# Reshaping a minibinder for a STAS/SEC14 domain

The surface covered by the starting binder was a mostly helical patch of a STAS/SEC14 domain-containing protein from Microscillaceae. Exposed hydrophobic side chains formed its center, with an asparagine at one edge and positive charges at the other.

Target sequence: MSITALTNTKVTEIYRSSYINADLITAEGIFIIESKGHCSSKDFRGLFQEVGQHAKKYQVDKWFLDLQTFSASPEDIDWVVEEWIPKITKAIGCKHHIAFTFPENVIYQFGFSRRLNKLFPSGCLHIMPISDKVHAVRWLQECDQ

Starting minibinder, 74 residues: MEYYNALSKAEKNAVEASADYAIYLIFKRGYSKSAAKREAKRQMRKVAEELGFKGMRELNKGFDEFFEEELKKQ

Predicted structure:
């Protein structure tokens, strides 16, 4: 089911590659990131750079991450945590809601959560593991209410 | 913490994540300590193979050290 059918609203295509897509639901301020396989360093960092630029522009703080097939090098994950995240939180704040599907290997889920929780003050990051796209988007739409 | 401290950054990240998973298995899924460690190590080995880690013996020992310290905090 398409994101447009889920939200009954338009989405903006932010990034497209063979392995990762990013869309913005502009009326809702929600980023949707979908992994379609293993990603190269170019695709991974290109995605985050484009997403970061648009997140700053639209002040987006709601994210759905479909990570079921996500795979990236340790160096690329380090870059996100140590360089990209500090830059984006300086620009738009640290309070975020993240809905995500579990990675194929559960260890990546626990590793991602642990590293993110170390970067954010208590109460700034809200993570919800939701395997269904419809429920994930609905949760993000309702989190301010 | 001799073995844990000697691990690379990537290896430490995997150990830390795996220990968190083992703790989850104990307190949220009712696993015994030994069963949780066994399952967490099984998943950690898959990560080690995907990332090309060497020295699984050292990785497992680092896990044992880190996990015991984290368990004390519960």

Binder helix 2 lay across target V106, I107, F110 and R114, while helix 3 met target N105, I107 and Y108. All structures and binding outcomes here were computed, and none was checked by experiment.

## Round 1: A to S at position 14, V to I at position 47

Binder A14 in helix 2 grazed target I107, while V47 in helix 3 rested against target I107 and Y108. The variant was predicted to associate more readily than the starting design, and both changes were kept. S14 remained peripheral, but I47 also reached target N105. Its extra carbon may have improved the fit, although neither change was tested alone.

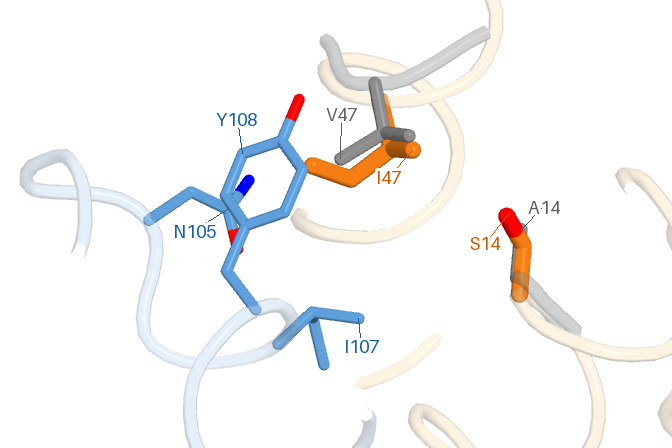
A to S at position 14 and V to I at position 47, with old side chains gray, new ones orange, and target N105, I107 and Y108 blue. These views use one predicted model apiece and draw its polar contacts as dashes; a bond that most other predictions lack is treated as absent in the text.

## Round 2: S to L at position 14, S to V at position 18

Both helix 2 serines lay at the fringe of target I107. Per the model, the pair probably impaired recognition, and it was dropped. V18 settled against I107, but binder A17 lost target F110 and binder Q43 lost a backbone hydrogen bond to target N105. The added bulk may have shifted the binder.

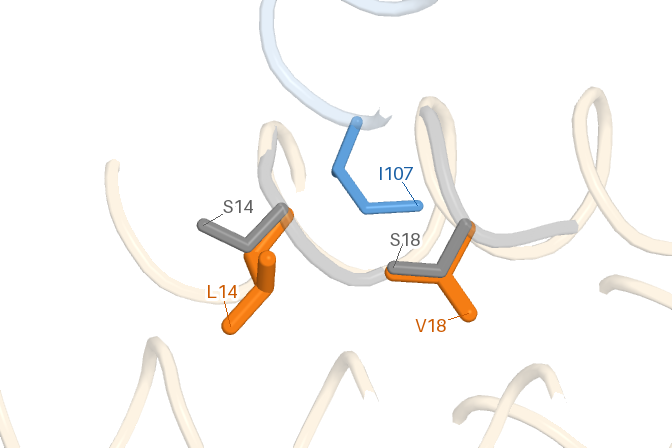
S to L at position 14 and S to V at position 18, beside target I107.

## Round 3: Y to L at position 21

Binder Y21 in helix 2 covered target V106, I107 and F110. The variant showed much poorer predicted binding and was discarded. Leucine touched the same residues, but helix 3 lost some packing against target N105 and Y108. The broad ring probably seated the binder in a way leucine could not.

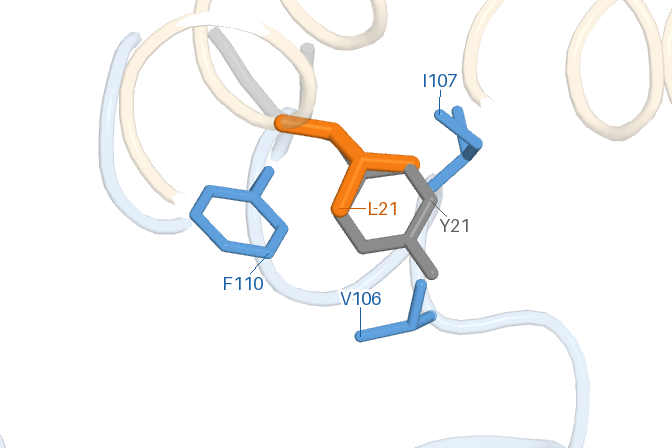
Y to L at position 21, with target V106, I107 and F110.

## Round 4: S to V at position 18, E to Y at position 70

Binder S18 skimmed target I107, and E70 in helix 4 formed a salt bridge with target R114. The variant was predicted to associate far less readily than the best design so far. It could not be placed reliably on the target, so no contacts explained the result.

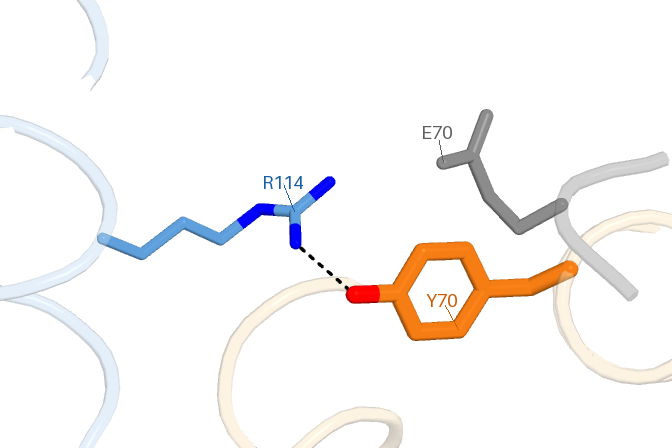
E to Y at position 70, with target R114.

## Round 5: N to E at position 13, L to K at position 51

Binder N13 in helix 2 leaned on target R115, while L51 in helix 3 brushed target P74 and Y108. In the model, these changes probably enhanced recognition, and both were carried forward.

E13 had no stable partner, while K51 lay against Y108. Binder K9 lost its salt bridges to target D78 and E82, but binder A17, Y24 and R29 gained target I107, I130 and H135, respectively. The benefit may have come from the whole binder settling differently.

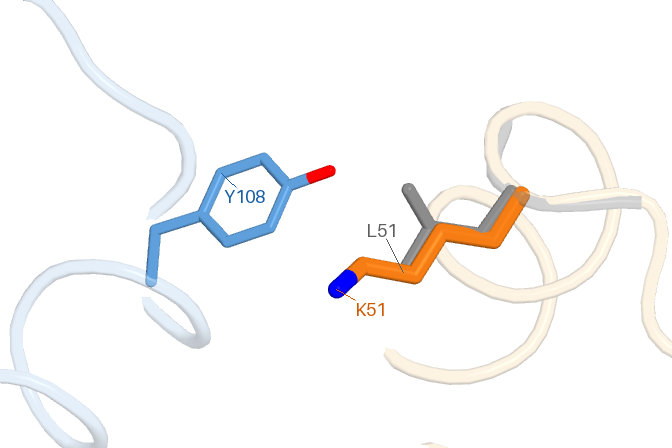
L to K at position 51 beside target Y108, with the old binder overlaid on the new pose.

## Round 6: Q to S at position 43

Binder Q43 in helix 3 hydrogen-bonded to target N105 and pressed against V106 and I107. Predicted binding was much poorer, so glutamine stayed. Serine made a backbone hydrogen bond to N105 and retained I107 but lost V106, and the binder's contacts with target I130 and H135 disappeared. Serine was probably too short to hold the same pose.

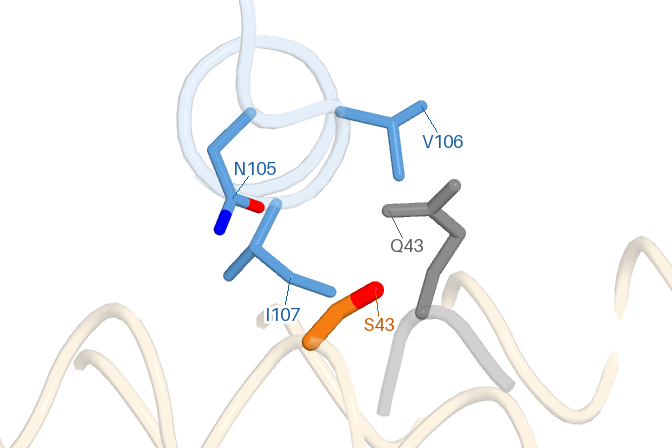
Q to S at position 43, with target N105, V106 and I107.

## Round 7: D to M at position 20, Q to E at position 43

Binder D20 in helix 2 paired with the charge of target R114, while Q43 met target N105, V106 and I107. The variant was expected to associate far less readily and was dropped. M20 could form no salt bridge, and E43 kept the N105 hydrogen bond but lost V106. Either loss could have mattered.

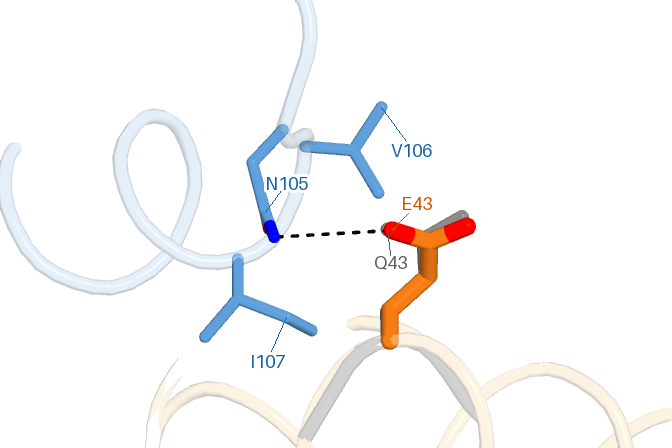
Q to E at position 43 near target N105, V106 and I107, with the old binder overlaid on the new pose.

## Round 8: A to F at position 17

Binder A17 in helix 2 nestled against target I107 and F110. Per the model, phenylalanine probably impaired recognition, so alanine remained. The ring met target I107, G111 and R114 but left F110, and binder E16 lost its packing against R114. The space seemed better suited to a small residue.

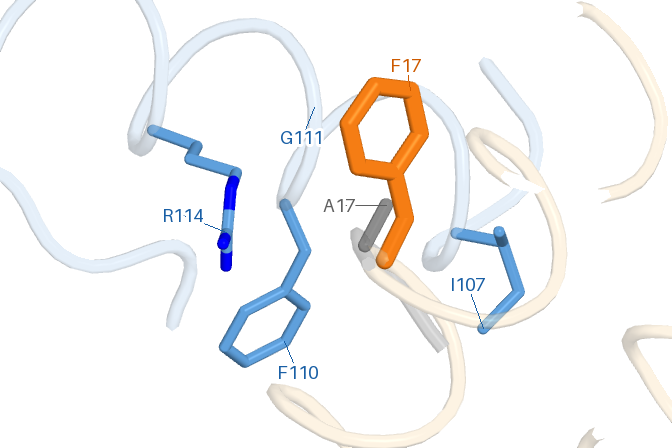
A to F at position 17, with target I107, F110, G111 and R114.

## Round 9: K to W at position 28

Binder K28 in helix 2 scarcely reached target H135 and W139. The variant showed better predicted binding and became the best design so far. W28 lay against target W139 and E142. Its large ring probably extended the buried surface in a way that flexible lysine had not.

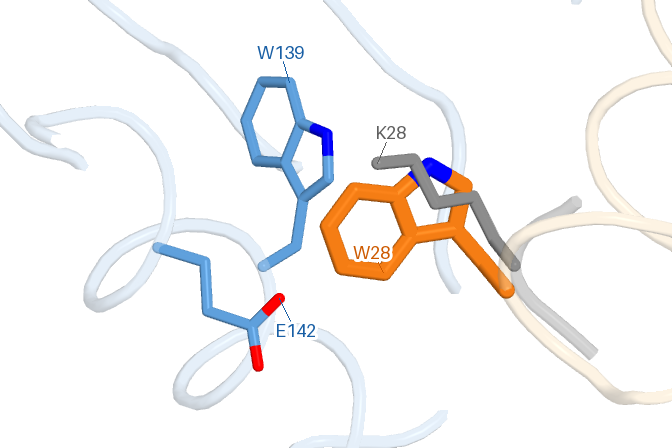
K to W at position 28, with target W139 and E142.

## Round 10: I to M at position 47

Binder I47 contacted target N105, I107 and Y108. The variant was predicted to associate about as readily as the best design so far, which kept isoleucine. Methionine retained only I107, and binder E50 and K51 lost their hold on Y108. The contacts did not explain why these losses were tolerated.

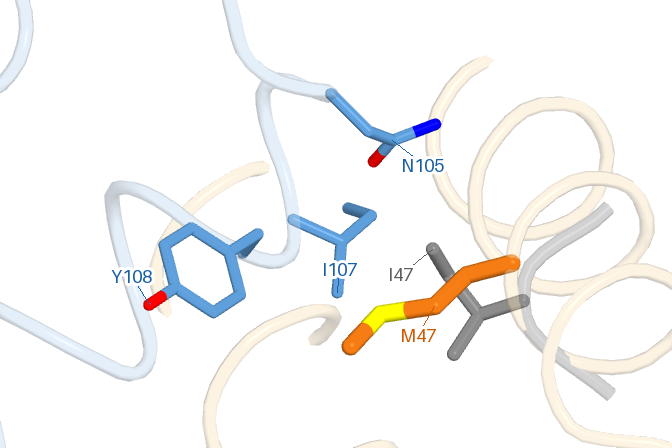
I to M at position 47, with target N105, I107 and Y108.

## Round 11: Y to L at position 21

Binder Y21 still covered target V106, I107 and F110, now in a design carrying E13, K51 and W28. The model indicated that leucine probably impaired recognition severely, and tyrosine stayed. No reliable pose emerged, suggesting that the intervening gains could not replace the ring.

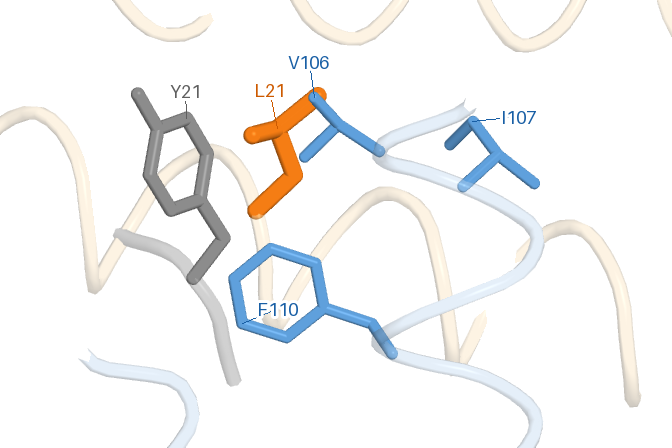
Y to L at position 21, beside target V106, I107 and F110.

## Round 12: D to N at position 20, R to K at position 29

Binder D20 touched target F110 and formed a salt bridge with R114, while R29 in helix 2 rested on target H135. The variant showed much poorer predicted binding and was rejected. Its placement was uncertain. Asparagine resembles aspartate without the charge, making the salt bridge a plausible cause, but the change at position 29 could also have contributed.

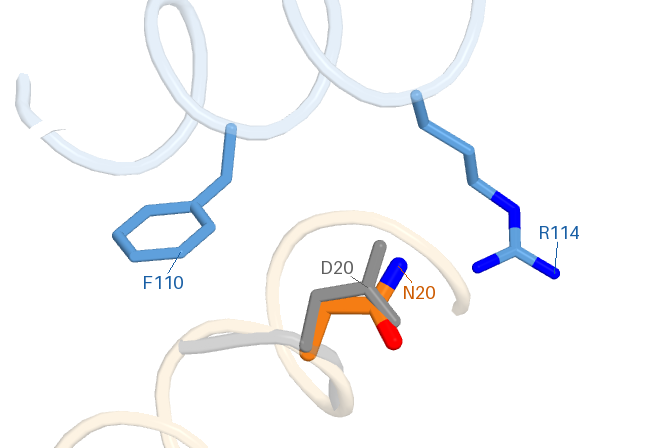
D to N at position 20 near target F110 and R114, with the variant overlaid on the earlier pose.

## Round 13: K to L at position 51

Binder K51 lay along target Y108. With the original leucine restored, the binder was predicted to associate about as readily, and lysine stayed. L51 only grazed Y108, so that packing seemed dispensable. This hinted that E13 had mattered more in round 5, although the surrounding design now differed.

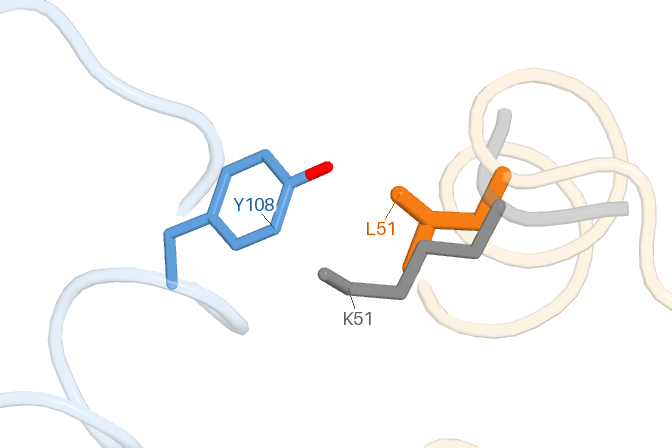
K to L at position 51, with target Y108.

## Round 14: E to S at position 50, K to E at position 51

In helix 3, binder E50 hydrogen-bonded to target Y108, and K51 rested against the same residue. Per the model, the pair probably left recognition intact, and it was not adopted. S50 hardly reached Y108, but E51 took over the hydrogen bond, possibly compensating.

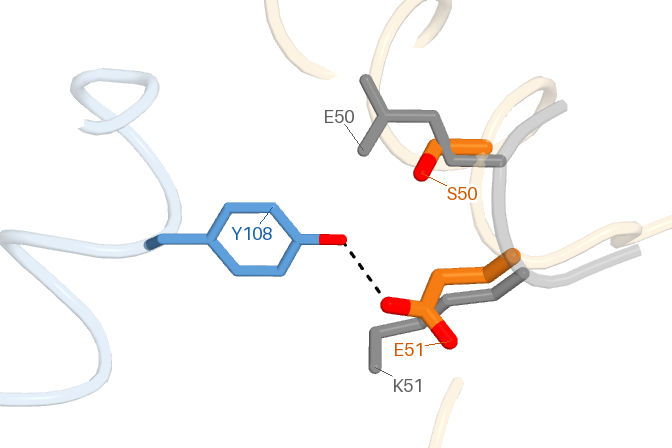
E to S at position 50 and K to E at position 51, with target Y108.

## Round 15: S to R at position 18, K to R at position 51

Binder S18 bordered target I107, and binder K51 touched target Y108. The variant showed poorer predicted binding and was set aside. R18 pressed against I107 and R51 hydrogen-bonded to Y108, while binder E50 lost its own bond there. Crowding at position 18 would fit rounds 2 and 4 too, but was never isolated.

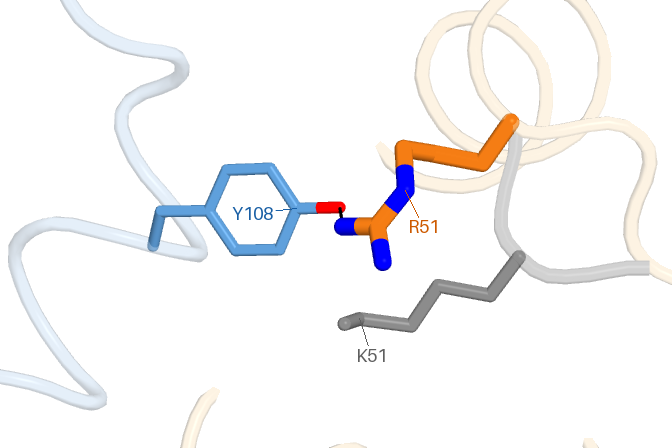
K to R at position 51, with target Y108.

## Round 16: D to I at position 20, K to S at position 46

Binder D20 engaged target F110 and R114, whereas K46 in helix 3 only brushed target N105. The variant was predicted to associate far less readily and was discarded. No dependable pose was found. Removing the acid opposite R114 was again a likely, though unproven, cause.

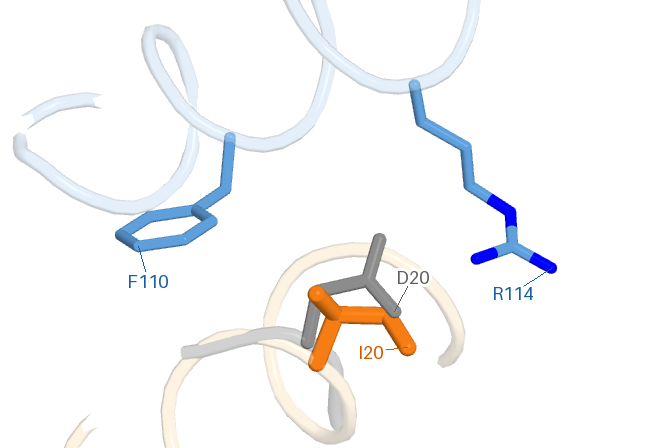
D to I at position 20 near target F110 and R114, with the variant overlaid on the earlier pose.

## Round 17: A to G at position 17, E to D at position 50

Binder A17 sat against target I107 and F110, and binder E50 hydrogen-bonded to target Y108. In the model, recognition probably remained about the same, and neither change was kept. D50 preserved the bond, while G17 lightly touched target I107, F110 and G111. Position 17 apparently tolerated shrinking better than growing.

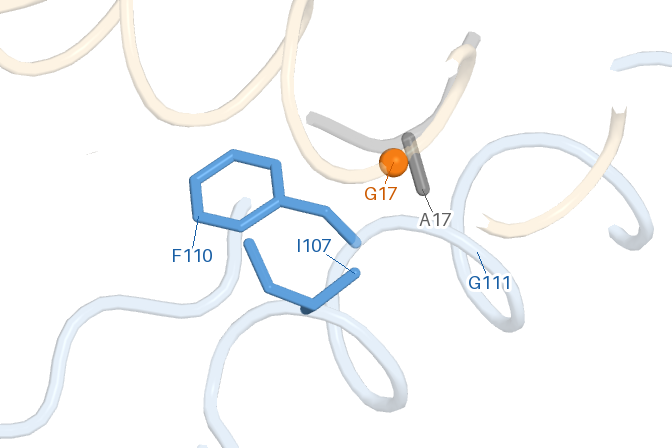
A to G at position 17, with target I107, F110 and G111.

## The final design

The best design overall came from round 9 and was predicted to bind far better than the start. It carried E13, S14, W28, I47 and K51.

Final sequence: MEYYNALSKAEKESVEASADYAIYLIFWRGYSKSAAKREAKRQMRKIAEEKGFKGMRELNKGFDEFFEEELKKQ

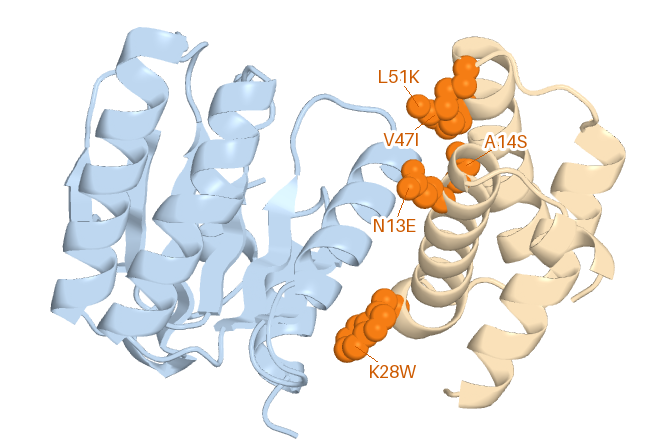
The final complex, with the target pale blue, the binder pale orange and side chains that differ from the start as orange spheres.

## What this target wants from a binder

The predictions favored an aromatic ring at binder position 21 over target V106, I107 and F110, and glutamine at position 43 reaching target N105 and V106. They also pointed to aspartate at position 20 opposite target R114, although its replacements always came with another change. A small residue suited position 17, and tryptophan at position 28 extended the interface to target W139 and E142.

Near target Y108 the predictions were more permissive: hydrophobic isoleucine or methionine served at binder position 47, and positions 50 and 51 accepted several side chains. They argued against removing the ring at 21, shortening 43, neutralizing 20, or adding bulk at 17 and, less certainly, at 14 and 18.